Recognition of a rhodanese domain-containing protein by a minibinder

The site on this rhodanese domain-containing protein from Betaproteobacteria poses a problem of mixed chemistry. A leucine-rich helix lies near loops and short helices bearing amides, hydroxyls and charged groups. A binder, here one of 72 residues, has to cover nonpolar surface while finding partners for any polar groups it takes out of water.

Target sequence: MQRAFRTLVALVVGTTLLSTALAGDKPQTPGQLAGGEVISVERGQALVAEGQAVFVDTRNPLNFGKGHVPGAMALAYREKSAYADDFDAGLDQFALERLPGDKQAPLVFYSDGPTGWKSYKAAVLAIRAGYARVYYMRGGWAQWEAAGLPVER

Starting binder: MEEELKKYLSKMEKADLDDLKGQEIYVENRALAIRVLLEALAKGGSKEIDKLEERFVKIVLKKDKILNEQDQ

Here is the predicted structure of the unmutated complex.
């Protein structure tokens, strides 16, 4: 009984550690976002506390379930395009229509961290769709968690 | 309990992780399988439950890795 329980817990923890060990040679995302703003996790936390921004978690549903920014909506980005500023969005899947209909709503996009292109690409698509207040929290979940900021599950 | 768990495991195995819907199916059934496994083991388990747990672990080791690599 306890052996099987430890196996299940170790599996959940082990998949998290395996994820960090398999980080690829992806280039870092741009440090600036044309038509939007790159923000720190500390500024992101201030926005959570104010309750005015819609946080968009672009990670896969498994990582969202392990922990996410309080109140964040799950809107995964399926990435097949190149890790480049001129990416071909036609290769990707992202349900822009599920974003708030109010184009003036402040949106904060995040993913795993500075090599997580999903949220950069999602932010670019939101800007192209006419969203006026787009923030890209470039440090992502990795920096949020390392800073000990609040977690929702 | 055993039949329910077999259903969840089959859905996890068949889920297409290249598609967002497939990822949602996988994650949903993974959580359901964990709930049933924990409940069954708390009730003392069985040889069949042990076999299903081993099957579950193999699926998760493979597919959690695929999802984590996609999020990098």
């Amino acid at each position: 009984m306890q052996r099987a329980f430890r196996t299940l817990v170790a599996l959940v923890v082990g998949t998290t550690l395996l994820s960090t060990a398999l980080a690829g040679d992806k280039p870092q995302t741009p440090g600036q976002l044309a038509g939007g703003e790159v923000i720190s996790v500390e500024r992101g936390q201030a926005l959570v506390a104010e309750g005015q921004a819609v946080f968009v978690d672009t990670r896969n549903p498994l990582n969202f379930g392990k922990g996410h920014v309080p109140g964040a909506m799950a809107l995964a980005y399926r990435e097949k395009s190149a890790y480049a500023d001129d990416f071909d969005a036609g290769l990707d899947q992202f349900a822009l229509e599920r974003l708030p209909g109010d184009k003036q709503a402040p949106l904060v996009f995040y993913s795993d961290g500075p090599t997580g292109w999903k949220s950069y690409k999602a932010a670019v698509l939101a800007i192209r769709a006419g969203y006026a207040r787009v923030y890209y929290m470039r440090g992502g979940w990795a920096q949020w968690e390392a800073a000990g900021l609040p977690v929702e599950r | 309990m055993e039949e329910e768990l077999k259903k969840y495991l089959s859905k996890m195995e068949k889920a297409d992780l290249d598609d967002l819907k497939g990822q949602e199916i996988y994650v949903e059934n993974r959580a359901l399988a964990i709930r049933v496994l924990l409940e069954a083991l708390a009730k003392g388990g069985s040889k069949e439950i042990d076999k299903l747990e081993e099957r579950f672990v193999k699926i998760v080791l493979k597919k959690d890795k695929i999802l984590n690599e996609q999020d990098q």

All structures and outcomes described here are computed predictions, and none has been measured. Each round makes one swap in the binder and compares the result with the running best.

In the starting model, the binder's second and third helices meet the target's helix from A4 to L18 and its N60–L62 segment. Binder D18 reaches target R78, and the binder's C-terminal end lies near target K26 and K118.

Round 1. V60E, in the binder's third helix, ranks far worse. The valine rests against target L11, whereas the glutamate variant has no reliable predicted placement. A carboxylate pressed against leucine would give up water and gain no partner, which is the likely cost.

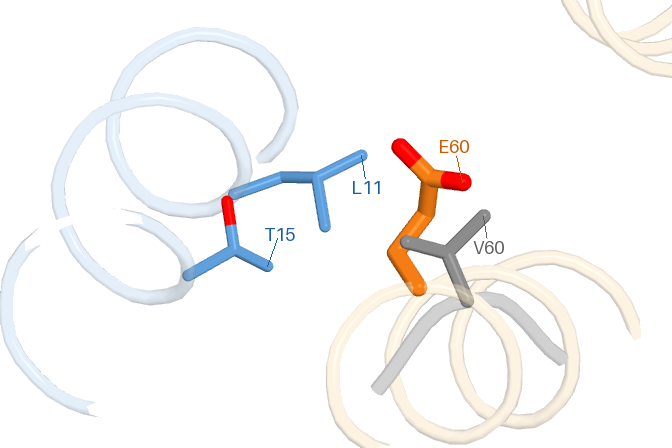
V60E near target L11 and T15, with the old side chain in gray, the new one in orange and target residues in blue. These views use one predicted model apiece and draw its polar contacts as dashes; the text goes by what most predictions agree on, which may be fewer bonds.

Round 2. L61M, one position along, leaves the ranking about the same. Neither side chain keeps a consistent contact with the target, so exchanging these similar nonpolar residues probably matters little. An approach of like charges between binder D71 and target D112 disappears without evident benefit, and the starting design remains the running best.

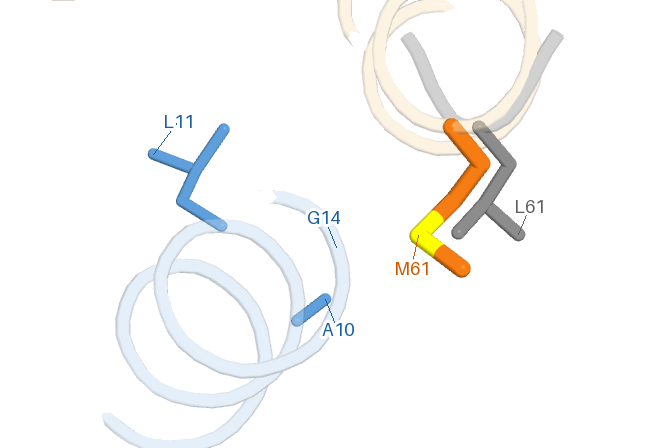
L61M with target A10, L11 and G14.

Round 3. With R30L in the second helix, the design ranks far worse. The arginine lies against target L62, and its replacement leaves the docking uncertain. Leucine would seem a natural partner for another leucine, so that contact does not explain the loss. Arginine's reach or its charged tip may matter.

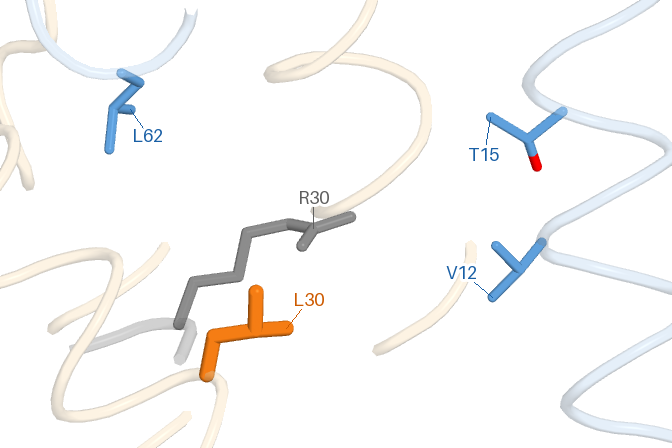
R30L with target V12, T15 and L62.

Round 4. D71H, at the end of the third helix, ranks far worse. The aspartate sits against target R59 and N60, hydrogen-bonds to N63 and to both the side chain and backbone of N60, and forms a salt bridge with K118. With histidine, no dependable complex emerges. A larger, mostly neutral ring probably cannot replace a compact anion among these hydrogen-bond donors.

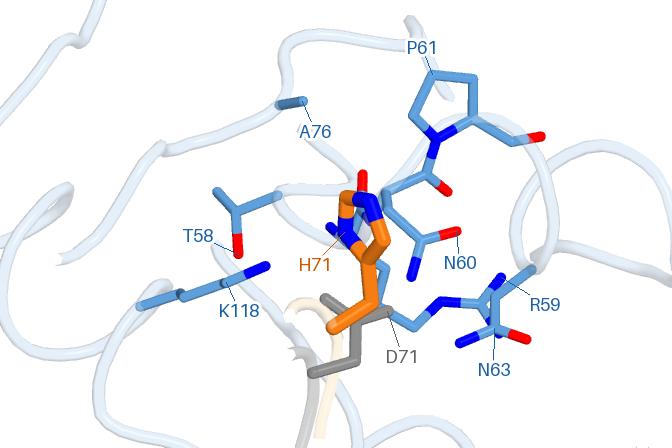
D71H, with the variant laid onto the earlier design's pose, near target R59, N60, N63 and K118.

Round 5. The swap A42M, in the second helix, makes no real difference to the ranking. Neither alanine nor the longer methionine engages the target steadily. The backbone of binder L20 gains a hydrogen bond to target Q93, but the swap is not kept.

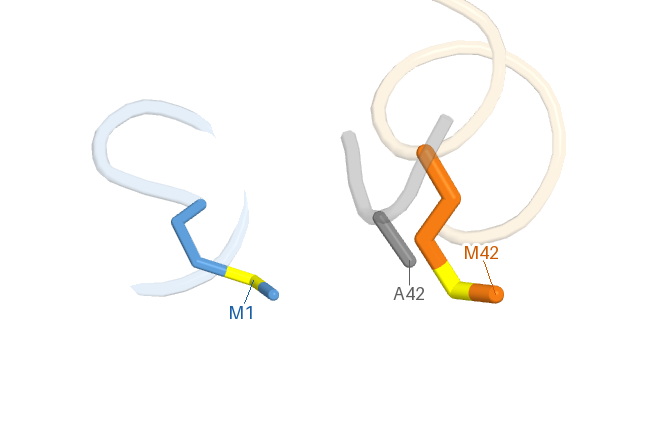
A42M with target M1.

Round 6. Q72R, at the binder's C-terminus, ranks far better and becomes the running best. The glutamine touches target L22, and its backbone hydrogen-bonds to K26. Arginine keeps that bond, lies against A23 and hydrogen-bonds through its side chain to the backbone of A21, while its own backbone gains bonds to T115 and the backbone of G116. A long donor side chain plausibly anchors the chain end between these target loops. Elsewhere, binder D18 trades its salt bridge with target R78 for contact with K80, and binder D71 no longer crowds target D112.

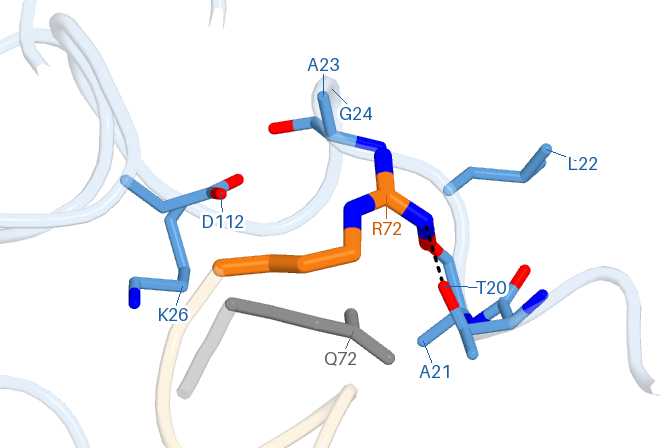
Q72R with target A21, L22, A23, K26 and D112.

Round 7. Lengthening an acid in the third helix, D64E, gives a design that ranks worse. Both residues touch target L62, and the glutamate adds a salt bridge with target K66, while binder D18 loses contact with target K80. The new ion pair brings no net gain, perhaps because the longer side chain fits less well beside L62.

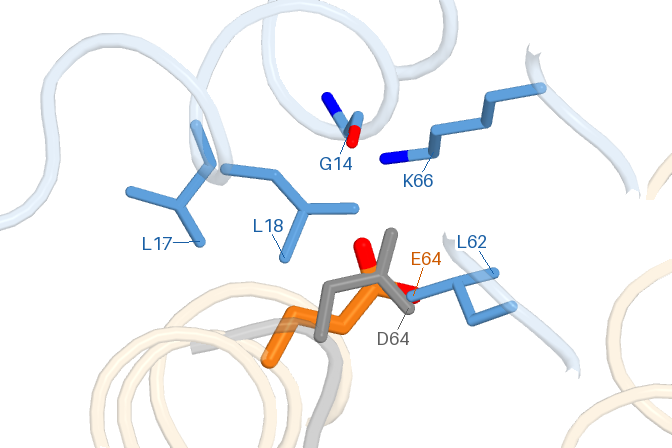
D64E with target L18, L62 and K66.

Round 8. G45F, in the loop after the second helix, ranks far worse. The glycine has no regular target contact, yet the phenylalanine variant cannot be placed with confidence. The cause may lie within the binder, since glycine allows backbone turns that are unfavorable for other residues.

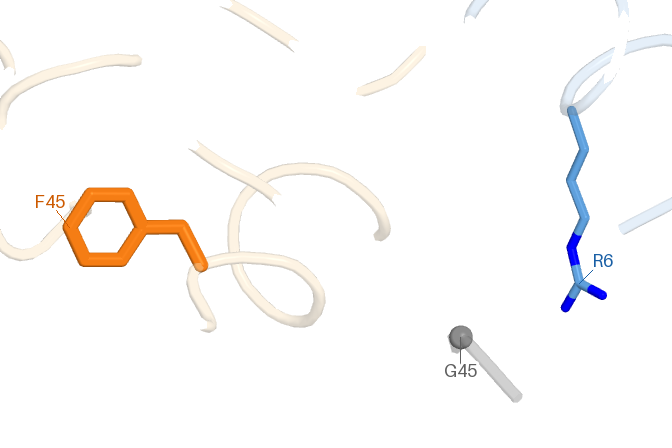
G45F, with the variant laid onto the earlier design's pose, near target R6.

Round 9. The design ranks worse with L20E, early in the second helix. Leucine lies against target A76 and R78. Glutamate gives up both for a salt bridge with target R98, and binder L38 picks up contact with target F5. An ion pair that water can compete for is apparently a poor exchange for the nonpolar fit.

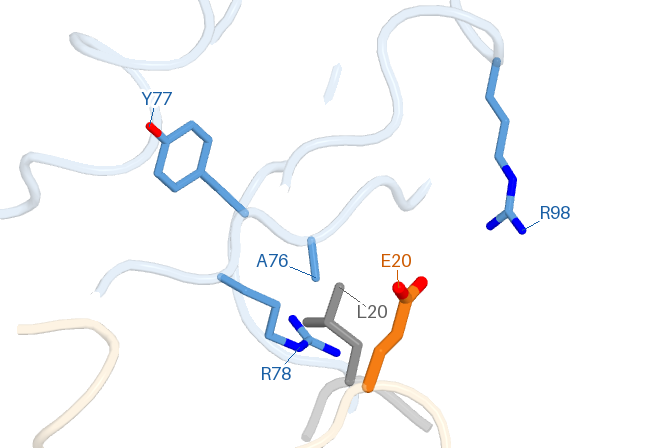
L20E with target A76, R78 and R98.

Round 10. R72Y ranks far worse than the running best. Tyrosine preserves the contact with target A23 and the backbone bond to K26, but the bonds to A21, T115 and G116 are gone. Binder D18 returns from target K80 to its salt bridge with R78, and binder L20 and Q70 gain contacts with target Q93 and R78, respectively. These do not compensate, suggesting that the terminus needs arginine's flexible reach and donor groups more than bulk.

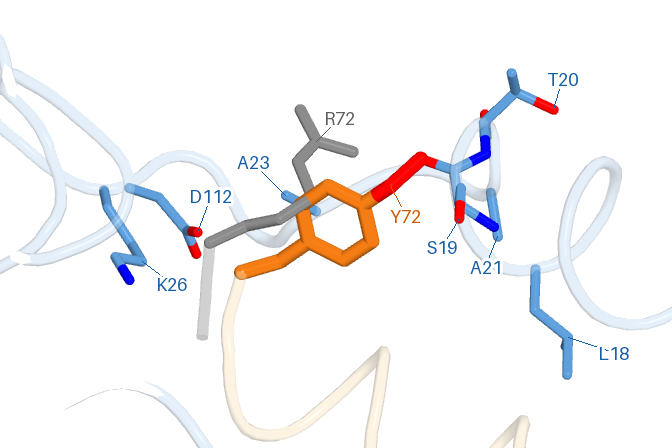
R72Y with target A21, A23, K26 and D112.

Round 11. D71Y also ranks far worse. The aspartate's side-chain bonds to target N60 and N63 and its salt bridge with K118 give way to bonds from the tyrosine's backbone to N60 and K118, plus contact with R78. Binder R72 leaves target A23 and K26 for N60 and K118, and binder D18 again moves from target K80 to R78. As with histidine, a ring seems unable to fill the carboxylate's role, and here the neighboring anchor is displaced too.

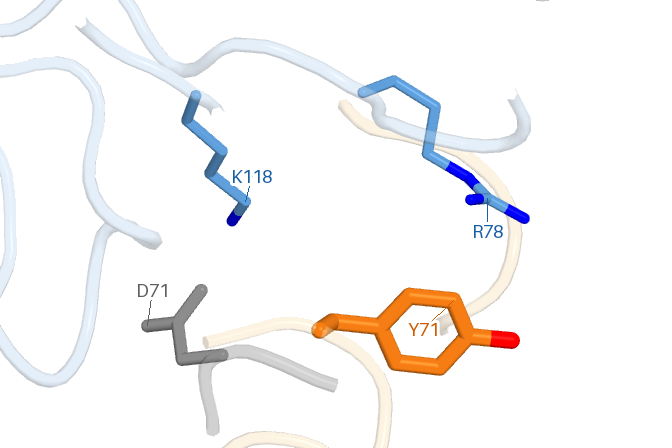
D71Y, with the old binder laid onto the new pose, near target R78 and K118.

Round 12. Placing an aromatic residue in the second helix, L20Y, ranks worse. Tyrosine keeps leucine's contact with target A76 but exchanges R78 for P61, and binder D18 loses contact with target K80. Taken with the glutamate result, this suggests a preference for a medium-sized aliphatic side chain spanning A76 and R78.

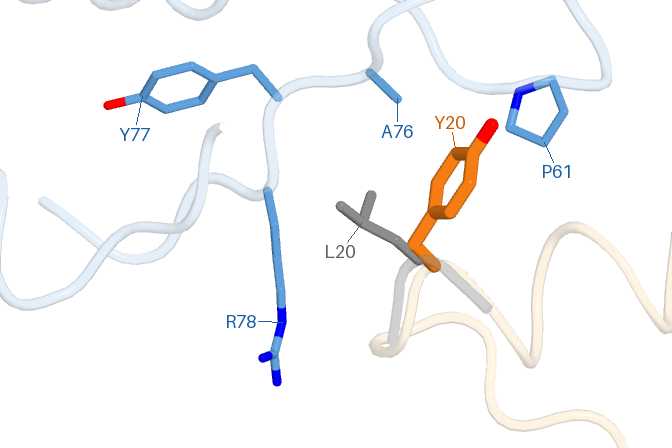
L20Y with target P61, A76 and R78.

Round 13. N68D, in the third helix, ranks better and joins Q72R in the running best. The asparagine only grazes target N60, L62, N63 and K66, whereas aspartate settles against target S19 and hydrogen-bonds to it. The two side chains are nearly the same size, so the gain probably comes from the carboxylate being a stronger acceptor for the serine hydroxyl.

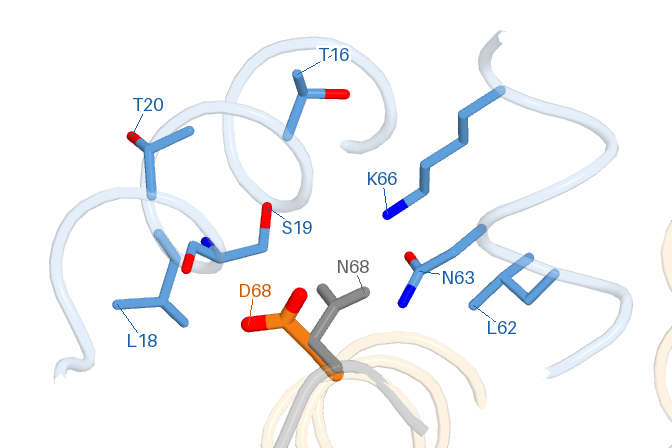
N68D with target S19, L62, N63 and K66.

Round 14. Q70L, near the end of the same helix, ranks far worse. Glutamine makes only glancing contact with target K26 and K118. The leucine's backbone bonds to K118, but binder R72 loses its backbone bonds to target T115 and G116. A polar residue here may help position the terminus despite doing little at the interface itself.

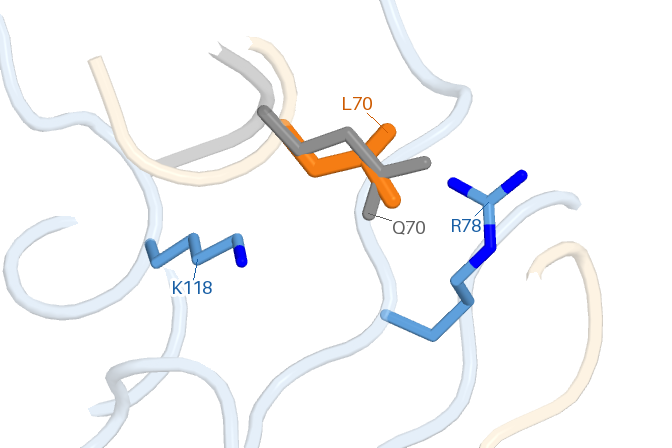
Q70L with target R78 and K118.

Round 15. The ranking is essentially unchanged by E28K, a charge reversal in the second helix. Neither residue has a lasting target contact, which probably explains the tolerance. Binder L37 gains contact with target L8, but the running best stays as it is.

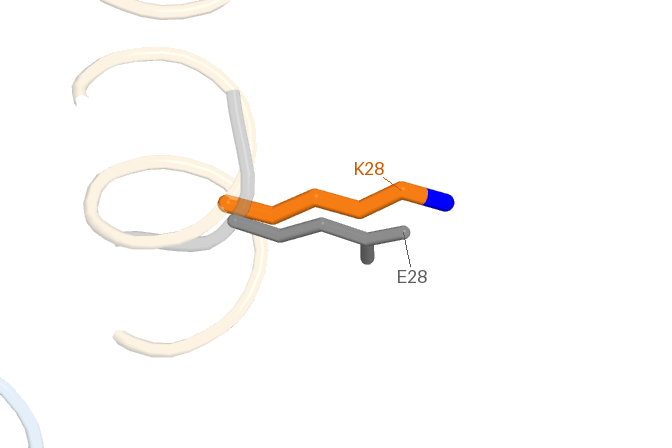
E28K, with no target residue close enough to be drawn.

Round 16. K6R, in the first helix, ranks about level with the running best and is not carried forward. The swap conserves charge at a position away from the target. The model loses the contact of binder V60 with target L11 and the bond from binder D68 to target S19, a caution against reading too much into any single predicted contact.

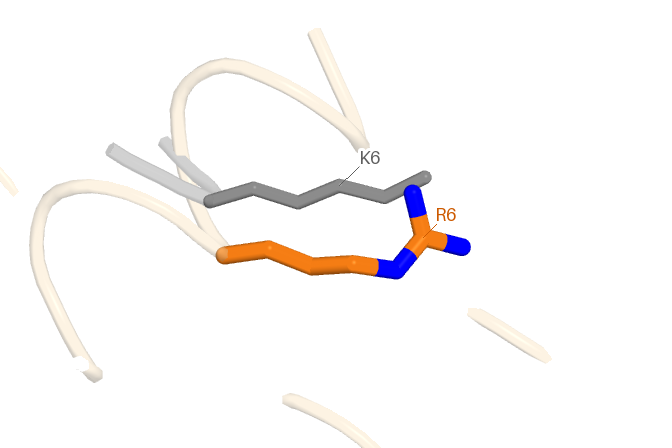
K6R, with no target residue close enough to be drawn.

Round 17. E53K, in the third helix, ranks about the same and is not kept. Glutamate brushes target A4 and T7, while lysine makes no stable contact. The binder shifts, taking its L41 off target A4 and its F56 and V60 off target L11. This end of the interface therefore seems to tolerate more than one arrangement.

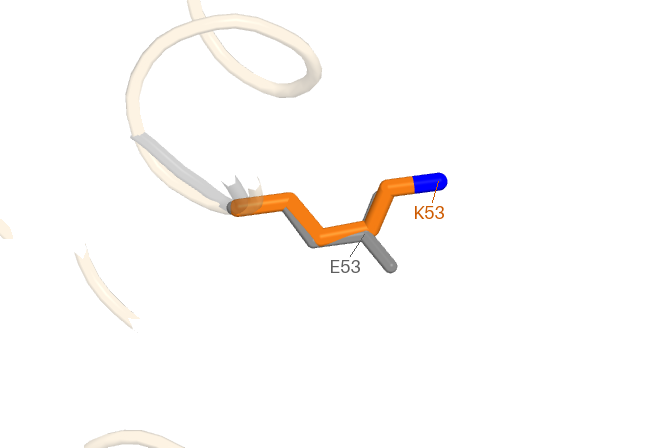
E53K, with the old binder laid onto the new pose and no target residue close enough to be drawn.

Round 18. With D64Y the design ranks far worse. The aspartate fits against target T15 and L62, and tyrosine leaves no trustworthy model of the complex. Both larger residues tried here lose ground, whether charged or aromatic, which points to limited room.

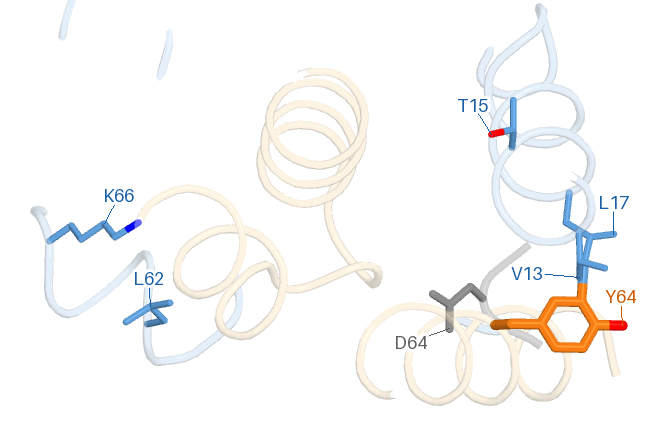
D64Y with target T15, L62 and K66.

The best design overall carries Q72R and N68D. It ranks far better than the start, and its interface is predicted with confidence.

Final binder: MEEELKKYLSKMEKADLDDLKGQEIYVENRALAIRVLLEALAKGGSKEIDKLEERFVKIVLKKDKILDEQDR

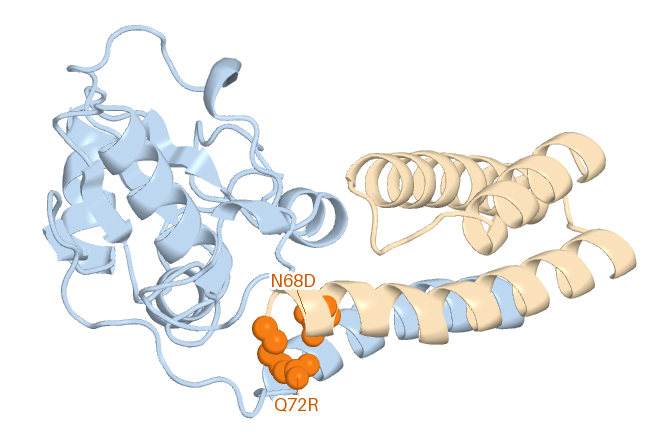
The final complex, with the target in pale blue, the binder in pale orange and the side chains that differ from the start as orange spheres.

For this target, the predictions favor a precisely fitted polar C-terminus on the binder. Position 71 calls for aspartate facing target N60, N63 and K118. Position 72 does best with arginine lying along target L22 and A23, its backbone bonded to T115 and G116. Aspartate at 68 supplies an acceptor for target S19, and glutamine at 70 appears to keep this segment in place.

Closely fitted side chains complete the modelled interface. Binder L20 covers target A76 and R78, next to binder D18, which bonds to R78 and pairs with K80. Binder V27, R30, D64 and L67 gather around target L62, with arginine preferred to leucine at 30 and a short side chain favored at 64. Binder F56 and V60 provide nonpolar cover for target L11, although their exact placement seems flexible.

The predictions argue against rings at binder positions 20, 64, 71 and 72, an acid at 60, leucine at 70 and bulk in place of the loop glycine at 45. They do not reward the new salt bridges made by glutamate at 20 or 64. Swaps at 6, 28, 42, 53 and 61, where the binder has little or no target contact, are tolerated but bring no predicted gain.